# Mutating a nanobody against the ribosomal silencing factor RsfS

Target, RsfS from an unclassified Sulfurovum: METKLELIKKILDEKKAEDIESVDLSNIDYIAQKVVIASSLGGKHTDALYIHLKEALREHGEKFVATDETEDWIVADLGDIMIHIMTPQYRKIYTIEKFLEELKQSKREFI

Starting binder, a nanobody: QVQLQESGGGLVQPGGSLRLSCAASGTIYPMILAGWYRQAPGKERELVASIYTKLAIHYAESVEGRFTISRDNVKNTLYLQMNSLKPEDTAMYYCRDYATESWGQGTQVTVSS

Here is the predicted structure of the unmutated complex.
Amino acid sequence: METKLELIKKILDEKKAEDIESVDLSNIDYIAQKVVIASSLGGKHTDALYIHLKEALREHGEKFVATDETEDWIVADLGDIMIHIMTPQYRKIYTIEKFLEELKQSKREFI
Amino acid sequence: QVQLQESGGGLVQPGGSLRLSCAASGTIYPMILAGWYRQAPGKERELVASIYTKLAIHYAESVEGRFTISRDNVKNTLYLQMNSLKPEDTAMYYCRDYATESWGQGTQVTVSS
């Protein structure tokens, strides 16, 4: 059976998102178990990726519990998986991977 | 060059409250990826709370329910509301902006009777 993570990455890839990455946080005490990060080609593509992802997930019985939508950066919370769709400019400025790495390092000290 | 300045620390009795502020200057980018750390004497620096976007807020177990992180993007200021303070919350508190990899210089919080 295809996992929810695999479905998300497949949809993003099919809709031409770039640099699709995922980070597994299941070994630390954090609100999301996994984070997916993908680059859009620009603001309109950012919105289009989100709309396609939302529709496809709904067809599989999944609904976002919350979203934070801007032209250059959409964050969508699926509960266990947090999804970031960002323009390349915003992805360079806000390096989610560095943030998650520091978080894993800090949380490991508490576990 | 980005600079982070914490304020709002002080001496407070157990059960009291403090509100920490961290103002960023030298950047036009809001502190969207940010957090508060603390370090007590003789201990390692530990994460207290983090925020990335308004959706992803995380707290250390020891402070959950008592502390609230928030952000004002217009003022480019990060806040930590600390309620029901305990002696074990005594520490130097540091602001972290992950995007610029910046630390503030810290503000001391002392909880004692």
């Amino acid at each position: 059976m295809e996992t929810k993570l695999e479905l998300i990455k497949k949809i993003l890839d099919e809709k031409k998102a770039e640099d699709i990455e995922s980070v597994d946080l299941s070994n630390i005490d954090y609100i999301a178990q996994k984070v997916v990060i993908a680059s859009s080609l620009g603001g309109k593509h950012t919105d289009a990726l989100y709309i396609h992802l939302k529709e496809a997930l709904r067809e599989h019985g999944e609904k976002f519990v919350a979203t934070d939508e801007t032209e250059d950066w959409i964050v969508a919370d699926l509960g266990d998986i947090m999804i970031h769709i960002m323009t390349p400019q915003y992805r360079k400025i806000y390096t989610i991977e560095k943030f998650l790495e520091e978080l894993k390092q800090s949380k490991r000290e508490f576990i | 060059q980005v600079q982070l300045q914490e304020s709002g620390g002080g001496l407070v009795q157990p059960g009291g409250s403090l509100r920490l502020s961290c103002a960023a200057s030298g950047t036009i980018y809001p502190m969207i990826l940010a957090g508060w750390y603390r370090q007590a004497p003789g201990k390692e620096r530990e994460l207290v709370a983090s925020i990335y976007t308004k959706l992803a807020i995380h707290y250390a177990e020891s402070v959950e329910g008592r502390f609230t992180i928030s952000r004002d993007n217009v003022k480019n200021t990060l806040y930590l509301q600390m309620n029901s303070l305990k002696p074990e919350d005594t520490a130097m508190y540091y602001c972290r902006d992950y995007a610029t990899e910046s630390w503030g210089q810290g503000t001391q919080v002392t909880v004692s009777s």

The site combines target helices bearing Ile93, Phe99, Glu102 and Lys107, strands bearing Asp68, Trp73 and Val75, and loops bearing Asp29, Tyr30 and Tyr94. The binder meets it mainly through its three binding loops, CDR1, CDR2 and CDR3. Numbering is sequential along each chain and follows no antibody scheme.

All structures and binding effects described here are computed, not measured. Each variant is built on and compared with the best design so far, called the baseline.

## P30M

Q: Should P30M be considered a downgrade from the baseline?

A: Yes, a predicted downgrade. In CDR1, Pro30 makes a backbone hydrogen bond to the target's Tyr94. The methionine variant cannot be placed reliably, so its contacts are unknown. Proline's rigidity may help shape this loop.

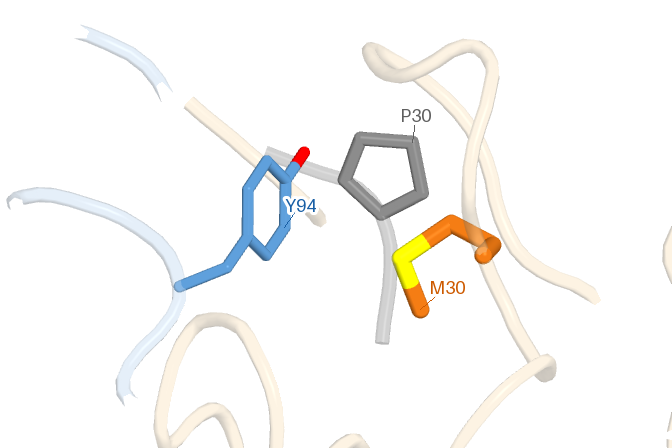
P30M, with the old side chain in gray, the new one in orange and the target's Tyr94 in blue. Dashes in these pictures mark polar contacts in a single prediction; the text follows the consensus of the predictions, so the two can differ.

## L55R

Q: Up, down or flat: how does L55R affect predicted binding?

A: Down. Leu55 in CDR2 lies against the target's Ala66, Thr67, Asp68 and Val75. Arginine yields no dependable model of the complex. A long, charged side chain may fit this strand surface poorly, despite the nearby acid.

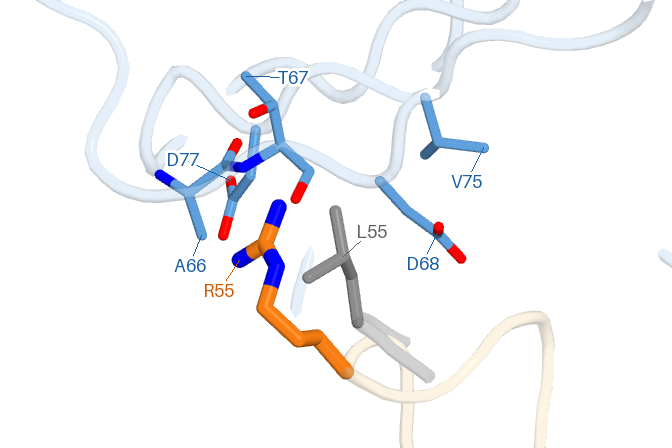
L55R laid onto the earlier design's pose, with target residues Ala66, Thr67, Asp68 and Val75.

## Y98D

Q: What is the expected binding outcome of Y98D?

A: Probably diminished binding. Tyr98 in CDR3 rests on the target's Phe99 and Glu102. The variant's position is uncertain, but aspartate would remove an aromatic ring and could repel that glutamate.

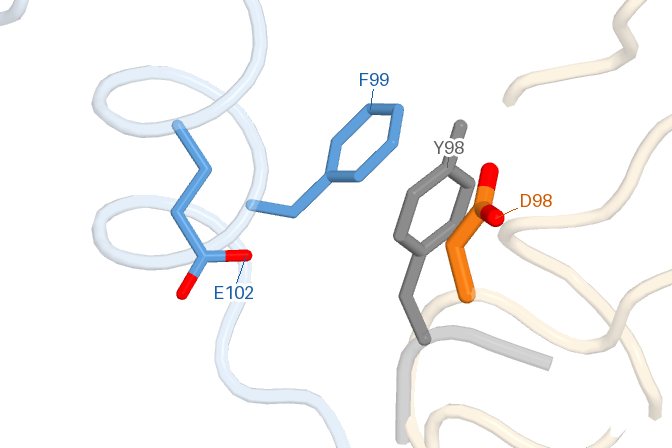
Y98D beside the target's Phe99 and Glu102.

## Y29I

Q: Does Y29I strengthen binding to the target?

A: No, predicted binding stays about the same. Tyr29 in CDR1 touches the target's Ile93, whereas isoleucine touches its Tyr94. This looks like an even trade of hydrophobic contact, and the baseline keeps tyrosine.

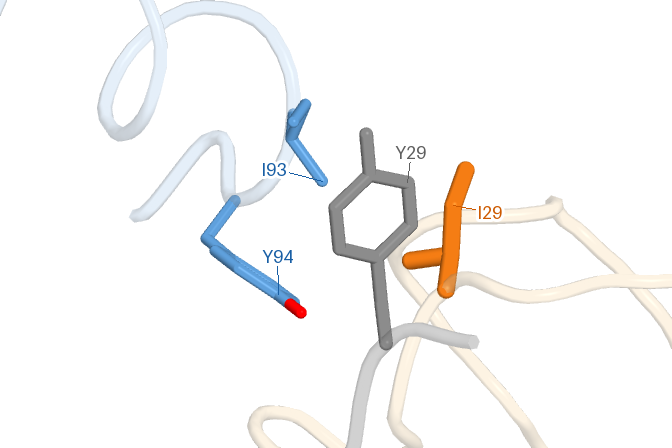
Y29I with the target's Ile93 and Tyr94.

## K54P

Q: How does K54P affect the binder's recognition of the target?

A: Predicted recognition looks essentially the same. At this CDR2 position, lysine and proline both sit against the target's Asp68, suggesting that the positive charge contributes little. The starting design remains the baseline.

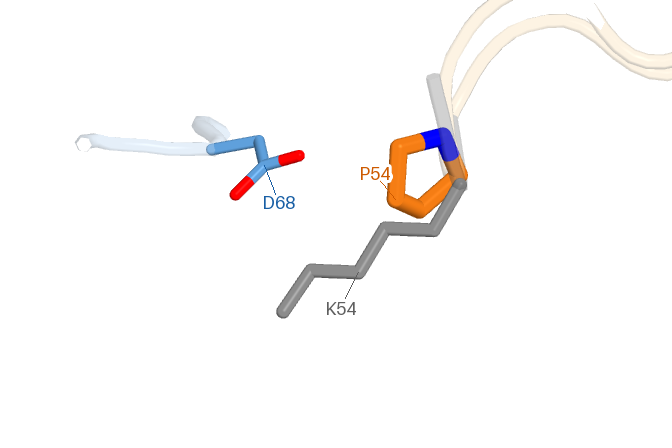
K54P next to the target's Asp68.

## H58D

Q: Does H58D strengthen the binder's hold on the target?

A: Yes, predicted binding is far stronger, and H58D enters the baseline. His58 in CDR2 touches the target's Tyr30 and hydrogen-bonds to its Lys107 and the backbone of its Asp29. Aspartate gives up that backbone bond, keeps the tyrosine contact and forms a salt bridge with the lysine. This pairing of opposite charges plausibly drives the gain.

The binder's framework also joins in, with Tyr37 hydrogen-bonding to target Ser106 and Leu47 meeting target Lys107, although binder Ser50 leaves target Phe99.

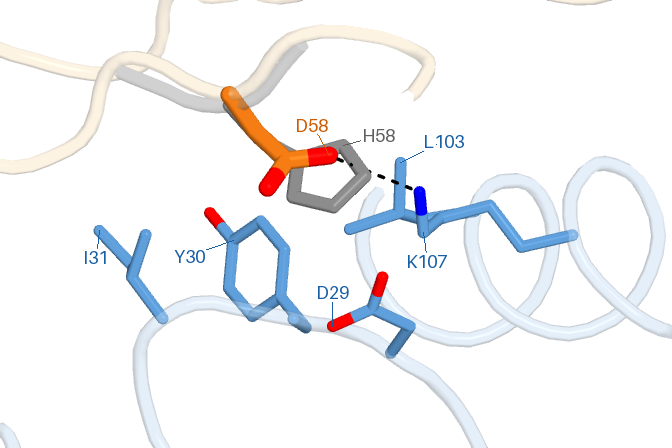
H58D among target residues Asp29, Tyr30, Ile31, Leu103 and Lys107.

## I32L

Q: Is I32L a downgrade from the baseline?

A: No, it is predicted to be a lateral move, and isoleucine stays. Both isomers let this CDR1 position contact the target's Trp73 and Tyr94, whose rings seem to tolerate either shape.

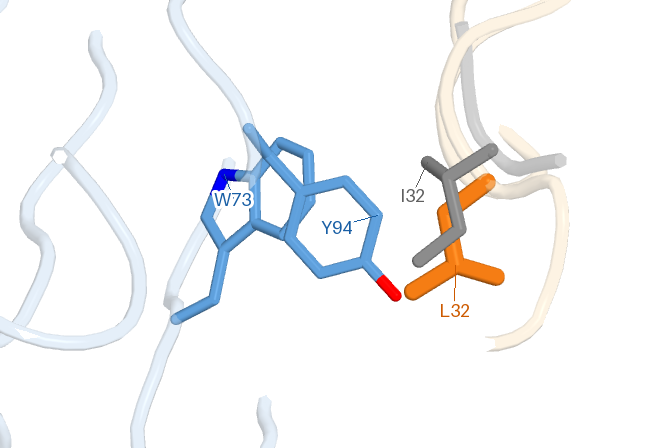
I32L with the target's Trp73 and Tyr94.

## R96S

Q: Does R96S send predicted binding up, down or leave it flat?

A: Down, by a lot. Arg96 in CDR3 forms a salt bridge with the target's Glu102, while the short, neutral serine finds no lasting partner. The missing charge pair is the likely cause. Binder Tyr37 also loses target Ser106, and binder Leu33 loses target Tyr94.

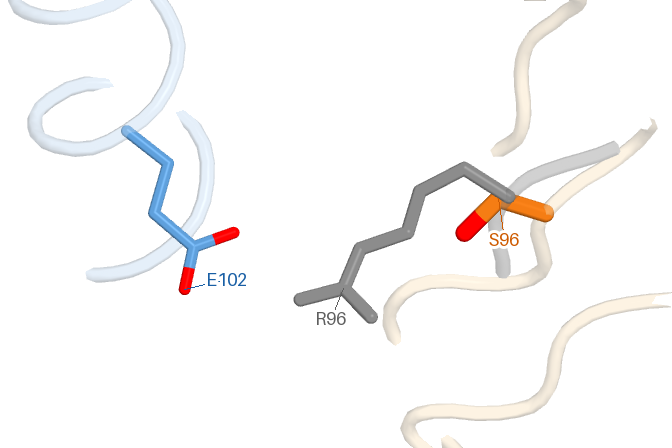
R96S and the target's Glu102.

## Y29E and D58Y

Q: What is the expected outcome of combining Y29E and D58Y?

A: Probably greatly diminished binding. The variant has no reliable placement. Tyrosine cannot keep the salt bridge to the target's Lys107, and glutamate would put a charge by its hydrophobic Ile93. Either mutation, or both, could be responsible.

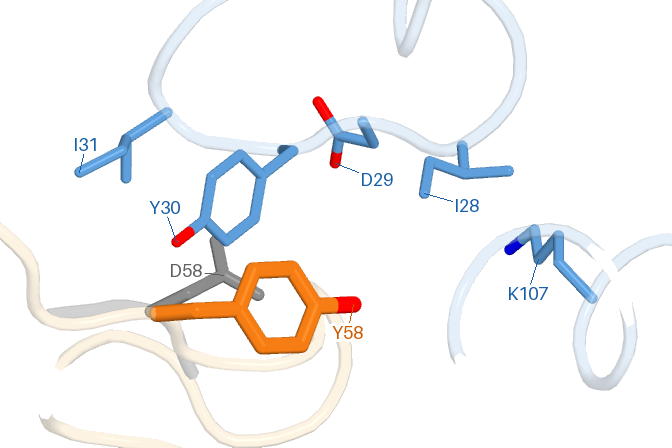
D58Y with target residues Asp29, Tyr30, Ile31 and Lys107.

## Y98K

Q: Does Y98K strengthen binding?

A: No, predicted binding gets much weaker. The binder shifts, and its Lys98 meets the target's Phe110 instead of Phe99 and Glu102. New contacts appear, including a salt bridge from binder Arg71 to target Asp68, while those with target Ser106 vanish. Positive charge seems no substitute for the ring, even near a glutamate.

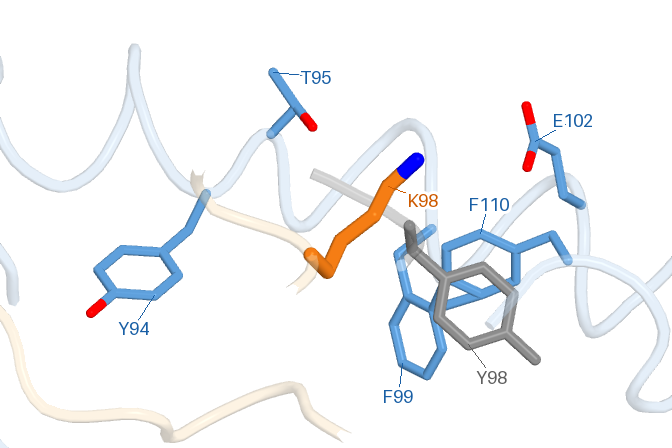
Y98K with target residues Tyr94, Phe99, Glu102 and Phe110.

## L55I and Y98G

Q: What do L55I and Y98G together do to recognition?

A: Predicted recognition suffers badly. No trustworthy arrangement of the complex emerges. Glycine removes the ring that covers the target's Phe99 and Glu102, a likely cost given the earlier mutations there. Isoleucine's different branching against the target's strands may also matter.

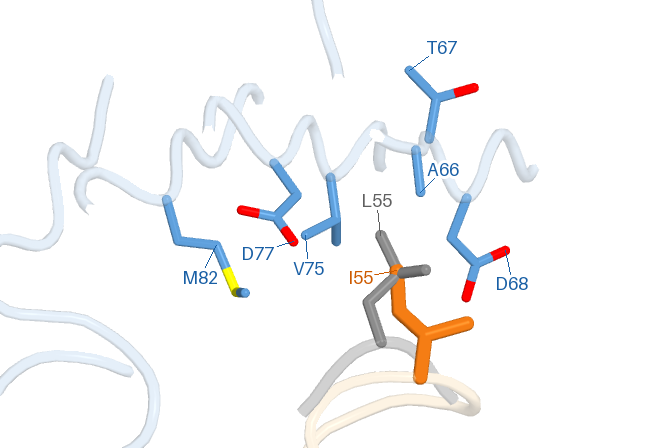
L55I laid onto the earlier design's pose, with target residues Ala66, Thr67, Asp68 and Val75.

## L33F and T53S

Q: Do L33F and T53S tighten the binder's hold?

A: No, predicted binding gets weaker, and neither is kept. In CDR1, Phe33 touches the target's Tyr94, Ile96 and Phe99, just as leucine does. In CDR2, Ser53 stays against target Val75 but trades threonine's contact with target Trp73 for a hydrogen bond to target Asp68. The framework loses contact with target Ser106. The bulkier ring may nudge the binder, but this variant cannot separate the mutations.

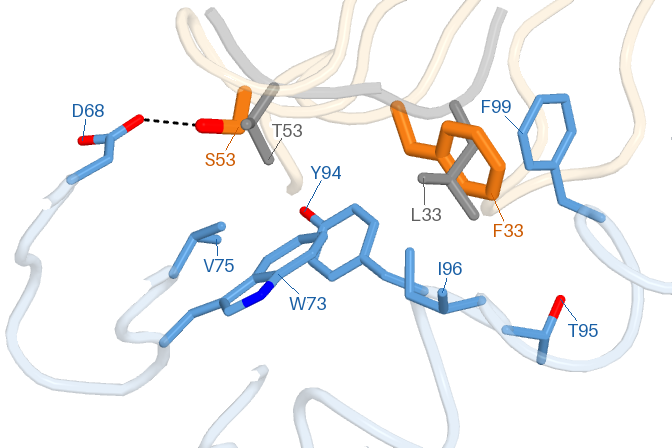
L33F and T53S with target residues Asp68, Trp73, Val75, Tyr94, Ile96 and Phe99.

## Y29W and T53S

Q: Should Y29W with T53S count as a downgrade?

A: No, a predicted upgrade, and both join the baseline. Where the binder's Tyr29 reaches only target Ile93, tryptophan spreads across the target's Gln89, Tyr90, Ile93 and Tyr94. Binder Ser53 again hydrogen-bonds to target Asp68, giving up threonine's contacts with target Trp73 and Val75. The broad tryptophan ring is an appealing explanation, but neither mutation is tested alone.

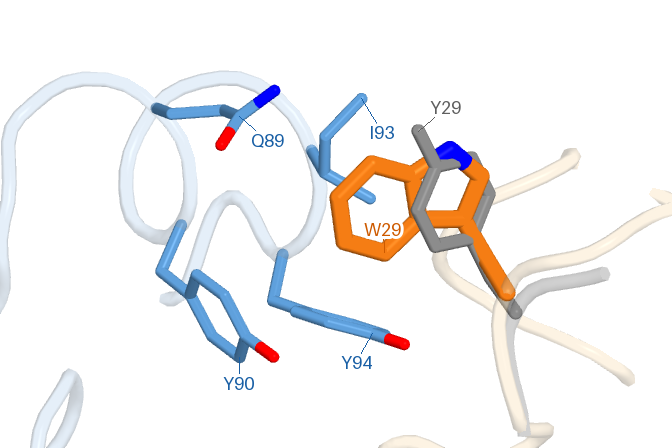
Y29W with the target's Gln89, Tyr90, Ile93 and Tyr94.

## A99V

Q: Up, down or flat: where does A99V take predicted binding?

A: Down. Alanine and valine both touch the target's Tyr94 from CDR3, but the binder's Trp29 now loses the target's Gln89 and Tyr90. The branched side chain may disturb how the tryptophan settles.

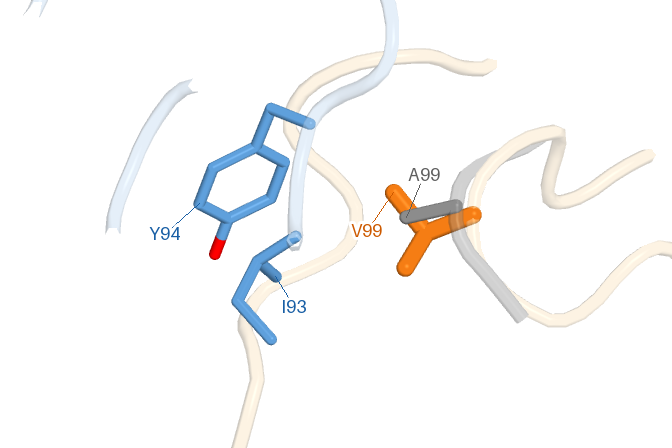
A99V beside the target's Ile93 and Tyr94.

## Y98L

Q: What binding outcome is expected for Y98L?

A: Probably much weaker binding. Leucine keeps tyrosine's contact with the target's Phe99 but not with its Glu102, which now lies near the binder's similarly charged Glu101. Framework contacts with target Ser106 and Lys107 also go. Hydrophobicity alone appears insufficient here.

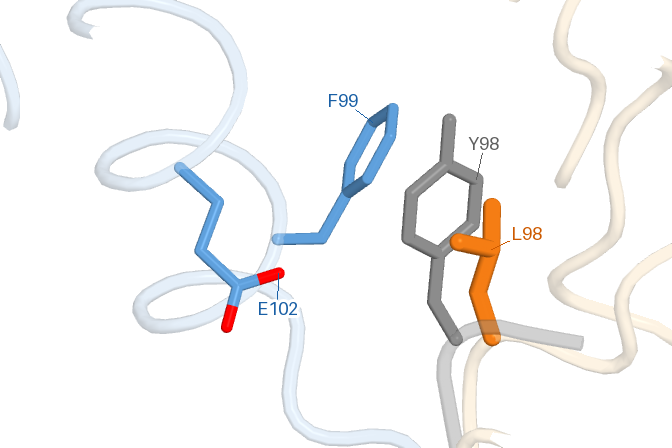
Y98L beside the target's Phe99 and Glu102.

## Y59D

Q: Does Y59D strengthen binding to the target?

A: No, predicted binding stays about the same, so the baseline stands. Tyr59 in CDR2 has no persistent target contact, and aspartate only grazes the target's Lys107. Gains elsewhere in CDR2 may offset lost framework contacts.

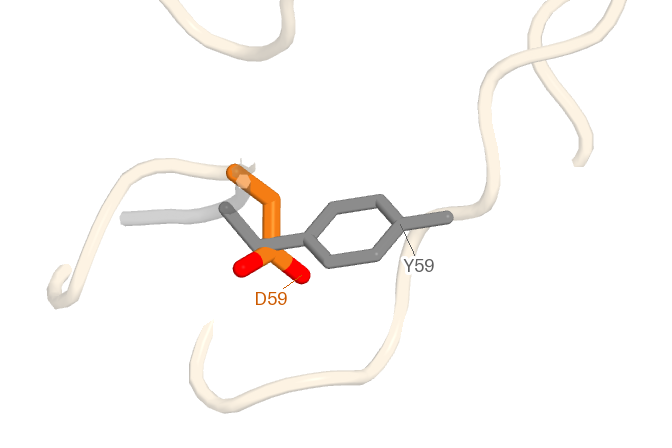
Y59D, with no target residue close enough to be drawn.

## S50G and L55F

Q: How does recognition respond to S50G with L55F?

A: It suffers greatly in the prediction. Within CDR2, glycine loses serine's contact with the target's Phe99, while phenylalanine keeps leucine's partners and adds the target's Asp77 and Met82. Binder Tyr52 also parts from target His84. Crowding by the ring or a loop loosened by glycine could be responsible, so wider contact need not mean a better fit.

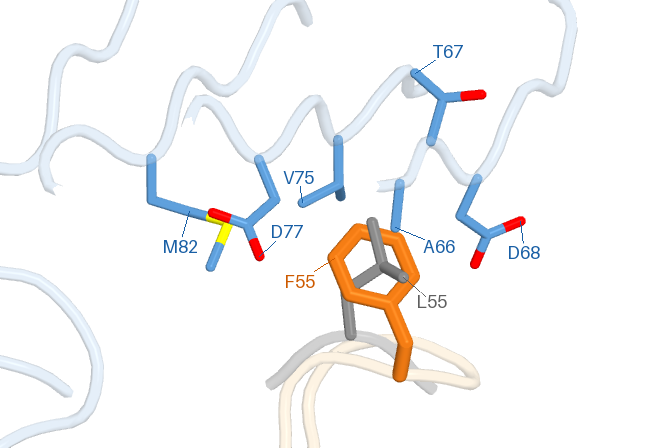
L55F with target residues Ala66, Thr67, Asp68, Val75, Asp77 and Met82.

## Y52A

Q: Does Y52A strengthen how the binder holds the target?

A: Yes, predicted binding strengthens, and this variant becomes the baseline. Tyr52 in CDR2 hydrogen-bonds to the target's His84 and touches its Phe99, and alanine keeps only the latter contact. Removing the ring may let neighbouring residues settle closer. Binder Lys54 gains a backbone hydrogen bond to target Asp68, binder Asp58 bonds to the backbone of target Ile31, and binder Leu47 swaps target Ser106 for Leu103.

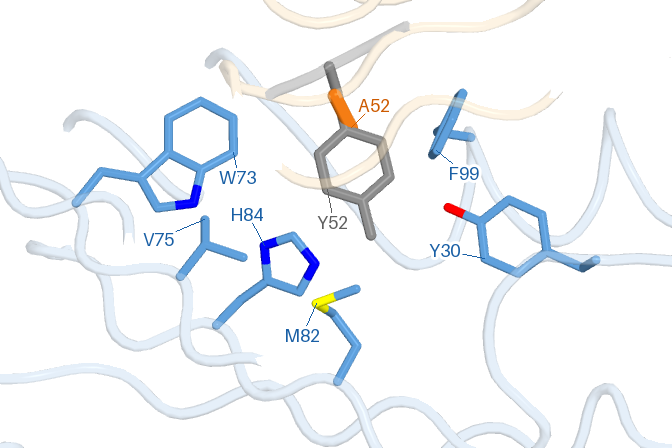
Y52A among target residues Tyr30, Trp73, Val75, Met82, His84 and Phe99.

## I32F

Q: Is I32F a step down from the baseline?

A: No, essentially a lateral move in predicted binding, so isoleucine stays. Phenylalanine keeps the target's Trp73 and Tyr94 and adds its Tyr90, but the binder's Trp29 loses that same tyrosine. Contact seems to be merely redistributed.

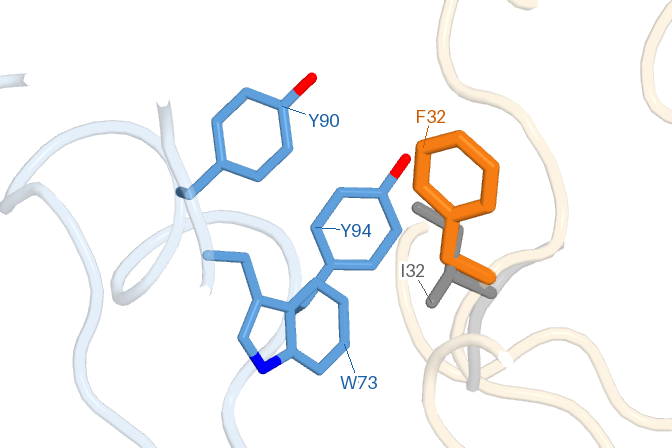
I32F with the target's Trp73, Tyr90 and Tyr94.

## The final design

The best design carries Y29W, Y52A, T53S and H58D. It is predicted to bind far better than the starting nanobody, and its interface is modelled with confidence.

Final binder: QVQLQESGGGLVQPGGSLRLSCAASGTIWPMILAGWYRQAPGKERELVASIASKLAIDYAESVEGRFTISRDNVKNTLYLQMNSLKPEDTAMYYCRDYATESWGQGTQVTVSS

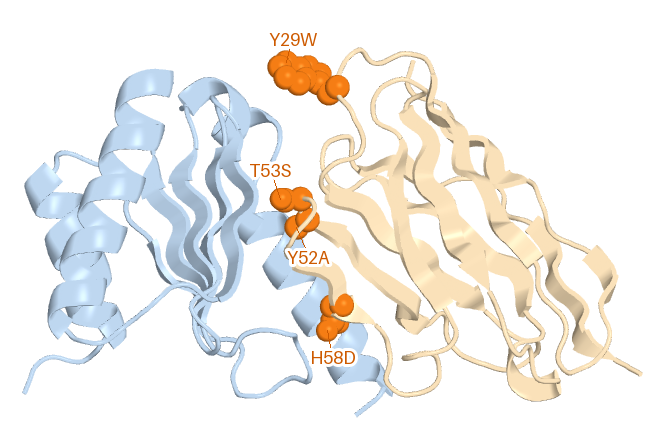
The whole final complex, with the target in pale blue, the binder in pale orange and the side chains that differ from the start as orange spheres.

## What this target wants from a binder

The predictions favor opposite charges facing the target's helical surface: binder Asp58 for target Lys107, and binder Arg96 for target Glu102. Alongside these, they favor tyrosine at binder position 98, against target Phe99 and Glu102. Acidic, basic and aliphatic replacements for that ring all fare worse.

Around the target's Tyr94, they favor a hydrophobic cluster of binder residues: broad Trp29, rigid Pro30, aliphatic Leu33 and small Ala99, with isoleucine, leucine or phenylalanine at position 32. In CDR2, they favor a small residue at 52, Ser53 as a hydrogen-bond partner for target Asp68, and Leu55 against the strands. Support for the binder's Trp29, Leu33 and Ser53 comes only from paired mutations, while its positions 54 and 59 tolerate the changes tried.

The predictions argue against breaking either salt bridge, replacing the binder's Tyr98 or Pro30, putting arginine at its position 55 or enlarging its Ala99. Extra bulk appears useful only where it covers more of the target without displacing a neighbour.